Recognition of a DUF1232 domain protein by a minibinder

The target, from a DUF1232 domain-containing protein of Gelidibacter: MKFTKQQAEQEHQKAAKKFSKEDLNQILKKDDELKTKFKNNKNLLHYWEDFKLLFSLIRDYSKGIYTQIPWLSIVSIGAALAYILSPIDAIPDFIPVVGLIDDAAVFAFCLRLLSKDIEDYKNWKDNRS

The starting binder, a helical protein of 86 residues: NREEILELMAGILFGENPPFLVKFLEMNPEEIEETFKEVYGEEEYKEKFEKYKKFVKEIKNDPKKEEEARKQISKIFKKKIKKLSQ

Computed backbone of the complex, before any changes:
Amino acid sequence: MKFTKQQAEQEHQKAAKKFSKEDLNQILKKDDELKTKFKNNKNLLHYWEDFKLLFSLIRDYSKGIYTQIPWLSIVSIGAALAYILSPIDAIPDFIPVVGLIDDAAVFAFCLRLLSKDIEDYKNWKDNRS
Amino acid sequence: NREEILELMAGILFGENPPFLVKFLEMNPEEIEETFKEVYGEEEYKEKFEKYKKFVKEIKNDPKKEEEARKQISKIFKKKIKKLSQ
């Protein structure tokens, strides 16, 4: 992989421009579909509590109640959930490790990337009166 | 650092070029192995992680394979993301 930091920043800015608050709201409308996906896949079911927390986070962000998180983190959550919402497509056989980019792996990587943001949200939520 | 990783994740999910799994393995292989353990369990994760490492090694040593893999992975992510907006 020959991906430079500067190239990564450019791709990220492009991705952030493509993702909107309307896309976030569409994901929020798919609560029941997301719940079904997480409950019916045993690897995703492992992350059920984490999903509920992240969904609560983006809902609070969309309502303006919790905005102490970078937009890029919101985009990452949104992208991961959008990935999970999409129907499973056939993966080309010539990429033998693509089964490792399944929905649960994408979500687990999202959680690891956002571990600080998630802890901050938990602390804020617990300290509300 | 975390902001750089988040930027790459978003770019990979919405961009056309870089495979996120290759980048994650090169940045912190112990953390990626632990994630495989969490997702697949102690019995199944080793086989999947070894296949992942072999794939990363193959594409690091062959620029043509790297480019083809990046294009295909990007197409899969873009296709899955695009369906949300429809």

The site is largely helical. Its nonpolar side chains, including the target's Ala79, Tyr83, Phe109 and Leu113, are interspersed with charged ones such as Asp102 and Arg112. Plausible as they may be, all structures and binding effects described here are computed, not measured. Each round mutates the incumbent, the best binder so far.

Round 1. With Glu7→Trp, Phe24→Tyr and Phe55→Ile, engagement with the target likely remains steady. The binder repositions: Trp7 meets target Ala8 instead of His12, and Ile55 trades target Val97 for Pro96 and Leu100. Tyr24 loses the phenylalanine's contacts with target Phe109 and Leu113. Gains may offset losses, and the incumbent stays.

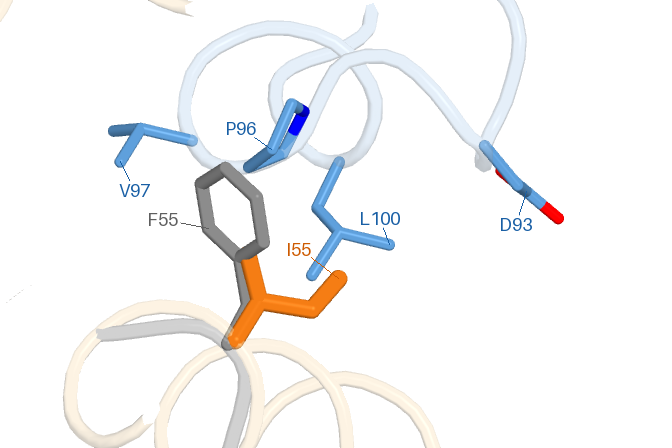
Phe55→Ile near target Pro96, Val97 and Leu100, with the old binder laid onto the new pose; in close-ups, old side chains are gray, new ones orange and target residues blue. Each close-up shows one of several predicted models, with close polar atoms joined by dashes; the description keeps to bonds found in a majority of the models.

Round 2. The Ala10→Gln, Phe77→Tyr, Ile81→Val variant probably binds about as strongly as the incumbent. Gln10 reaches target His12 with a hydrogen bond that alanine's methyl cannot make. On helix 4, Tyr77 gives up contact with target Tyr83 and Ile101, and Val81 no longer grazes Tyr83. The mutations are not kept.

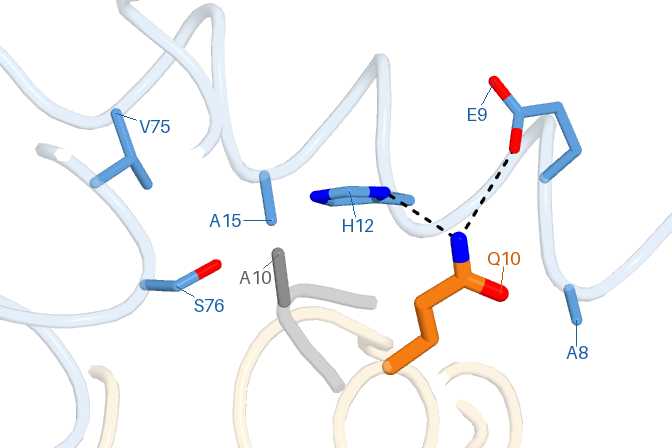
Ala10→Gln with target Glu9, His12 and Ala15.

Round 3. The predicted effect of Leu6→Met and Glu34→Lys is engagement comparable to the incumbent's, which stays. Flexible Met6 keeps target Leu113 and exchanges Leu114 for His12 and Leu72. Glu34 only brushes target Arg112, which may explain why reversing its charge is tolerated.

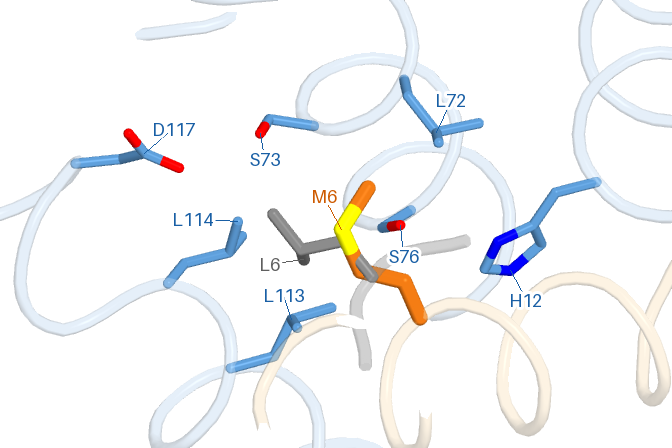
Leu6→Met among target His12, Leu72, Leu113 and Leu114.

Round 4. Engineered into the incumbent, Glu16→Lys, Pro19→Glu and Glu38→Asp are predicted to preserve binding. Of the loop residues, Lys16 comes to lie against target Lys18, while Glu19 finds no partner. The shorter Asp38 loses the hydrogen bond to target Tyr47 but retains the salt bridge to Arg112. None is adopted.

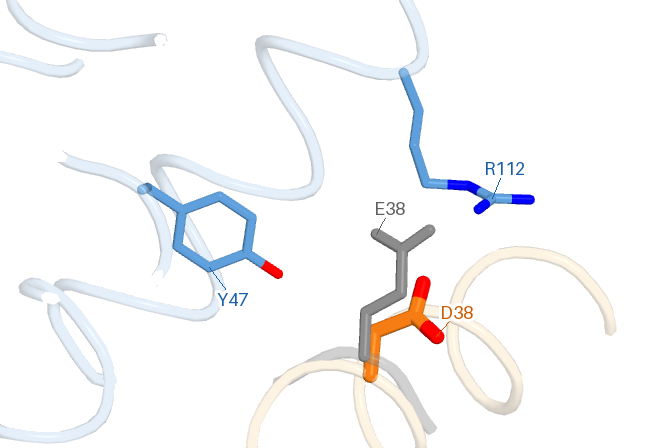
Glu38→Asp beside target Tyr47 and Arg112.

Round 5. With Glu7→Gln and Glu34→Leu, engagement likely holds steady. Gln7 removes a negative charge near target Glu9 but also loses contact with His12. Leu34, like the glutamate, merely skirts target Arg112. Relieving the apparent repulsion brings no evident net gain, and the incumbent remains.

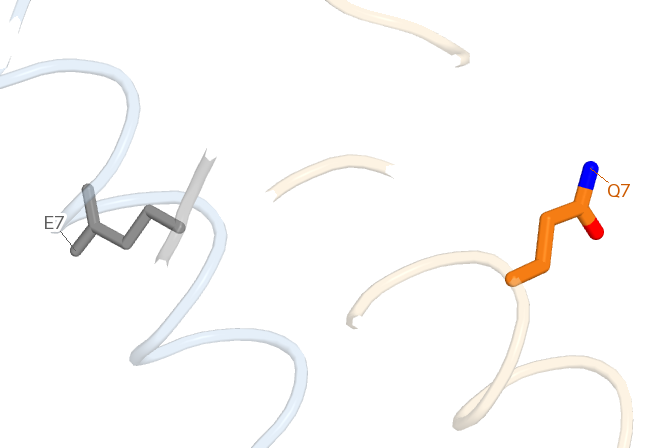
Glu7→Gln, with the old binder laid onto the new pose and no target residue near enough to draw.

Round 6. The Arg2→Lys, Phe14→Leu, Lys48→Leu variant probably binds about as strongly and is not retained. Lys2 lacks the arginine's salt bridge to target Asp117 and hydrogen bond to the Leu113 backbone. Leu14 forfeits the ring's contacts with target Ala15, Phe19, Val75 and Ala79, while position 48 stays unengaged. The contacts do not explain why these losses cost so little.

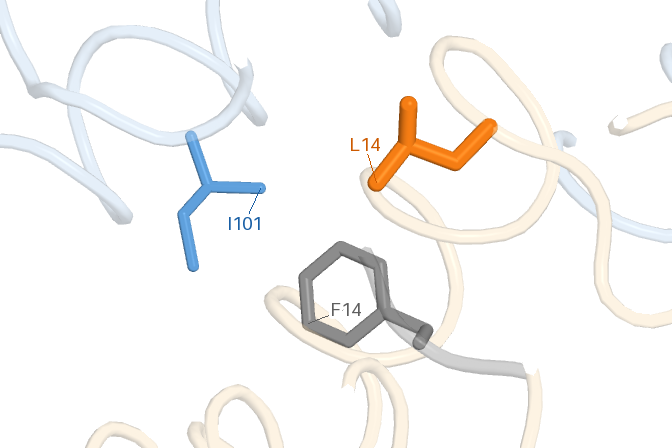
Phe14→Leu near target Ile101, with the old binder laid onto the new pose.

Round 7. Tyr40→Leu and Lys80→Ala have the predicted effect of reducing engagement, so the incumbent stands. The variant cannot be placed reliably on the target. In the incumbent, Tyr40 lies against target Asp102 and hydrogen-bonds to it, while Lys80 touches Tyr83 and Ser86 and pairs with Asp103. Losing the ring, the long side chain or both may be responsible.

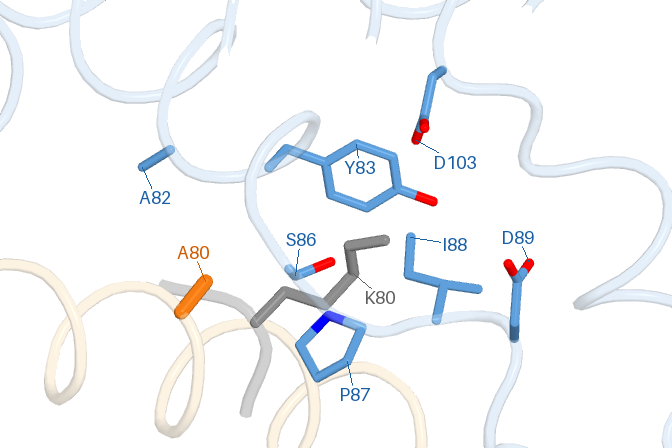
Lys80→Ala near target Tyr83, Ser86 and Asp103.

Round 8. Introduced together, Met9→Ile and Lys80→Asn are expected to preserve binding. Ile9 loses target Leu113, and the binder settles differently. Asn80 forgoes the salt bridge to target Asp103 but hydrogen-bonds to Ser86 and the Ala82 backbone. A positive charge at position 80 thus appears dispensable. The incumbent is unchanged.

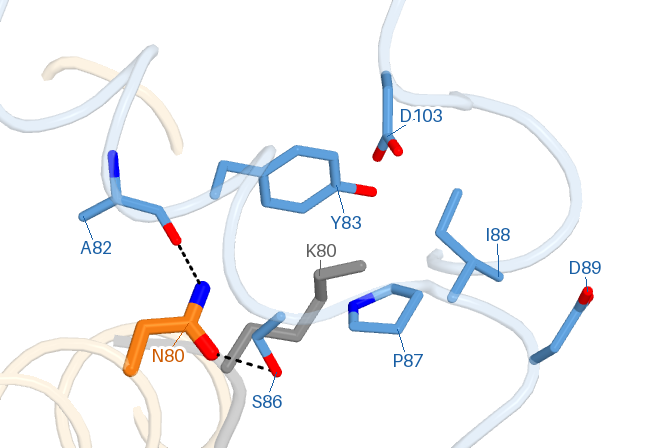
Lys80→Asn near target Ala82, Ser86 and Asp103.

Round 9. With Glu38→Trp and Leu84→Trp, engagement likely fades, and both are discarded. No dependable arrangement of the complex emerges. Trp38 cannot reproduce the glutamate's salt bridge to target Arg112, and Trp84 puts a large indole where leucine rests against target Ala82. Crowding at either position is a plausible cause.

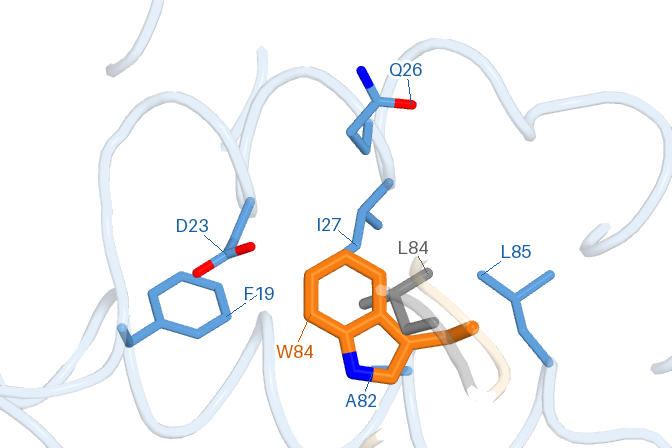
Leu84→Trp near target Asp23, Ile27 and Ala82.

Round 10. The Leu21→Val, Phe24→Leu, Glu26→Asp variant probably matches the incumbent in binding strength without replacing it. Positions 21 and 26 have little or no contact to lose. Leu24 falls away from target Phe109 and Leu113, but binder Met27 now meets Phe109, perhaps compensating for the missing ring.

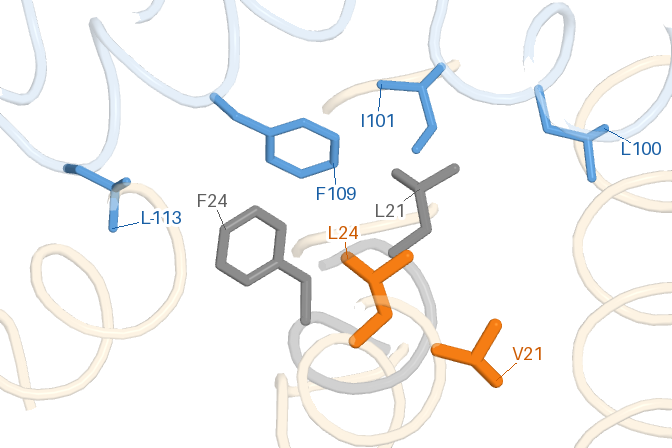
Phe24→Leu and Leu21→Val with target Leu100, Phe109 and Leu113.

Round 11. The computed effect of Asn17→Asp, Glu31→Arg and Val39→Lys is reduced engagement, with no trustworthy placement of the binder. The original Asn17 has no lasting contact, but Glu31 lies against target Arg112 and Val39 against Ala104. Arg31 could repel its neighbour, and Lys39 could force a charge into a nonpolar contact. The incumbent stays.

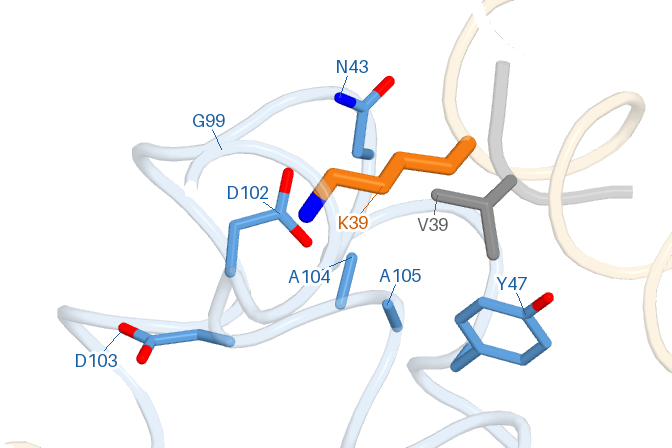
Val39→Lys near target Asp102, Ala104 and Ala105, with the variant laid onto the earlier design's pose.

Round 12. Built into the incumbent, Leu6→Glu and Tyr40→Phe leave predicted binding about the same. Glu6 abandons target Leu113 and Leu114 and only grazes His12. Phe40 still rests against target Asp102 without the hydrogen bond, suggesting that the hydroxyl is expendable and that the ring may matter more. Neither is carried forward.

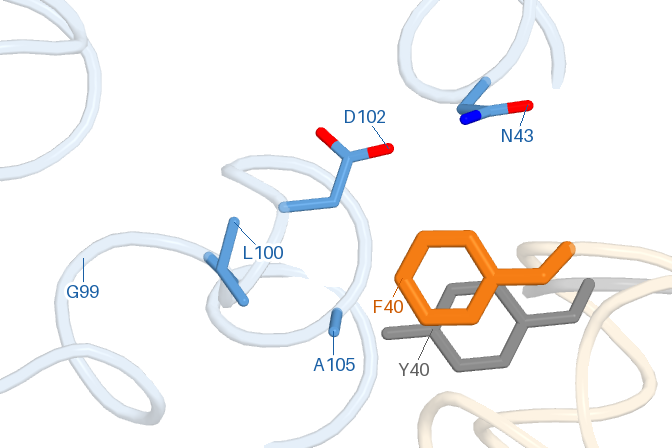
Tyr40→Phe beside target Gly99 and Asp102.

Round 13. With Asn28→Val, Lys80→Ile and Ser85→Asn, engagement likely intensifies greatly, and the variant becomes the incumbent. Two previously idle positions join the interface: Val28 meets target Phe109, and Asn85 hydrogen-bonds to target Asp23. Ile80 lies against target Ala82, Tyr83 and Ser86, giving up the lysine's salt bridge. As the binder moves, its Glu31 also reaches Phe109, and its Thr35 gains target Ala105 while losing a hydrogen bond to Arg112. Better burial of nonpolar surface may account for the gain, though no single mutation can be credited.

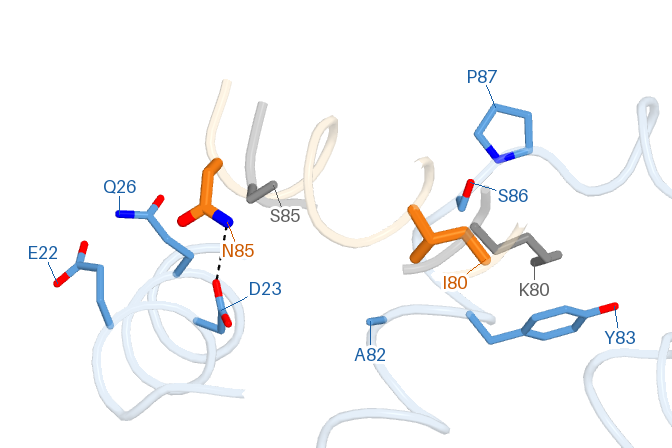
Lys80→Ile and Ser85→Asn with target Asp23, Ala82, Tyr83 and Ser86.

Round 14. The Phe36→Tyr, Glu38→Gln, Ile80→Val variant probably binds much less strongly than the new incumbent and is dropped. Tyr36 loses contact with target Gly99. Neutral Gln38 makes a hydrogen bond in place of the salt bridge to target Arg112 and leaves Tyr47. Val80, one carbon smaller, keeps target Ala82 and Tyr83 but not Ser86. These small losses may add up, but their shares cannot be separated.

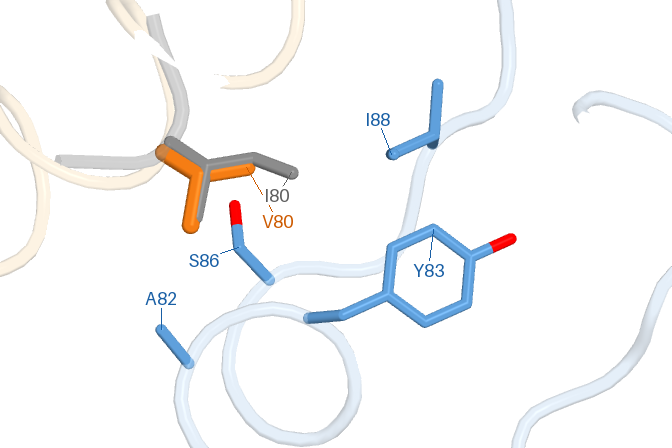
Ile80→Val with target Ala82, Tyr83 and Ser86.

Round 15. The predicted effect of Glu31→Asp and Ala69→Thr is improved engagement, and both enter the incumbent. Asp31 maintains contact with target Phe109 and Arg112 through a shorter side chain. Thr69 reaches target Phe94, which alanine does not, and binder Phe14 gains target Ala79. The added nonpolar contact may outweigh the loss of salt bridges from binder Arg2 to target Asp117 and binder Glu38 to target Arg112.

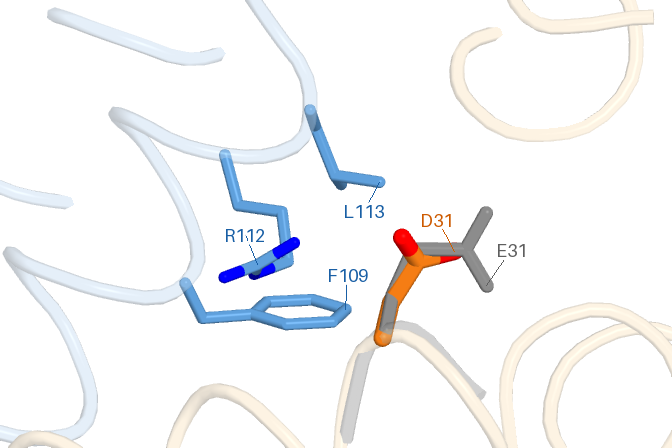
Glu31→Asp beside target Phe109, Arg112 and Leu113.

Round 16. Engineered into the incumbent, Glu34→Asp and Phe77→Glu are predicted to loosen binding sharply, leaving no credible model of the complex. In the incumbent, Glu34 lies against target Arg112, and Phe77 against Ala79 and Tyr83. A carboxylate on that largely nonpolar patch is the likelier culprit, since earlier variants tolerate lysine and leucine at position 34, although Asp34 may contribute. Both are rejected.

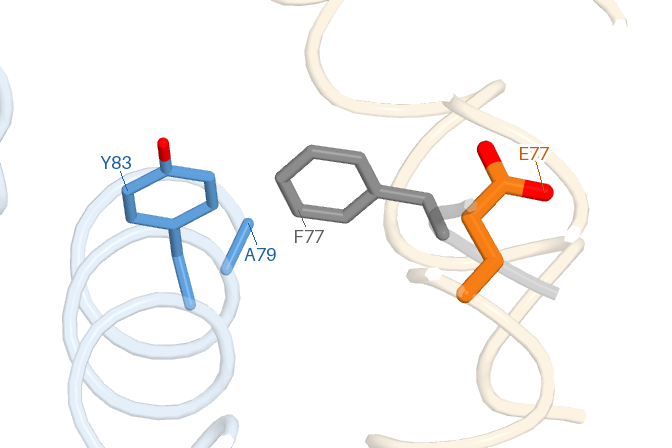
Phe77→Glu with target Ala79 and Tyr83.

The best design is that of round 15, which carries Asn28→Val, Glu31→Asp, Ala69→Thr, Lys80→Ile and Ser85→Asn. It has a confidently modelled interface and is predicted to bind far better than the starting binder.

Its sequence: NREEILELMAGILFGENPPFLVKFLEMVPEDIEETFKEVYGEEEYKEKFEKYKKFVKEIKNDPKKEEETRKQISKIFKKIIKKLNQ

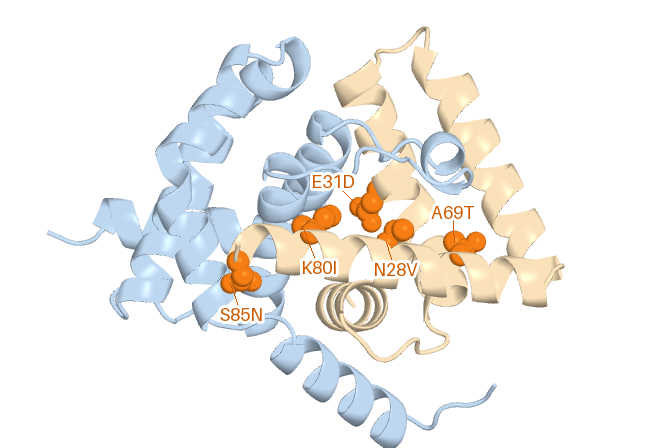
The final complex, with the target pale blue, the binder pale orange and side chains that differ from the start as orange spheres.

For this target, the predictions favor broad nonpolar coverage, with the caution that every mutation is tried in company. On binder helix 2, Phe24, Val28, Ile32 and Thr35 surround target Phe109, while Phe36, Val39 and an aromatic ring at position 40 cover the stretch from target Val98 to Ala104. On helix 4, Phe77 and Ile80 meet target Tyr83, and Thr69 joins helix 3's Phe55 against target Phe94. Helix 1 adds contacts around target Leu113 and Ala79 but tolerates considerable change.

Among polar side chains, the predictions favor acidic residues at binder positions 31 and 38, near target Arg112 and Tyr47, and a hydrogen-bond donor at 85 facing target Asp23. Individual salt bridges often appear expendable. The mutations to avoid, each seen in a variant with weaker predicted binding, are positive charge at 31 or 39, negative charge at 77, tryptophan at 38 or 84, tyrosine at 36, glutamine at 38, leucine at 40, and alanine or valine at 80.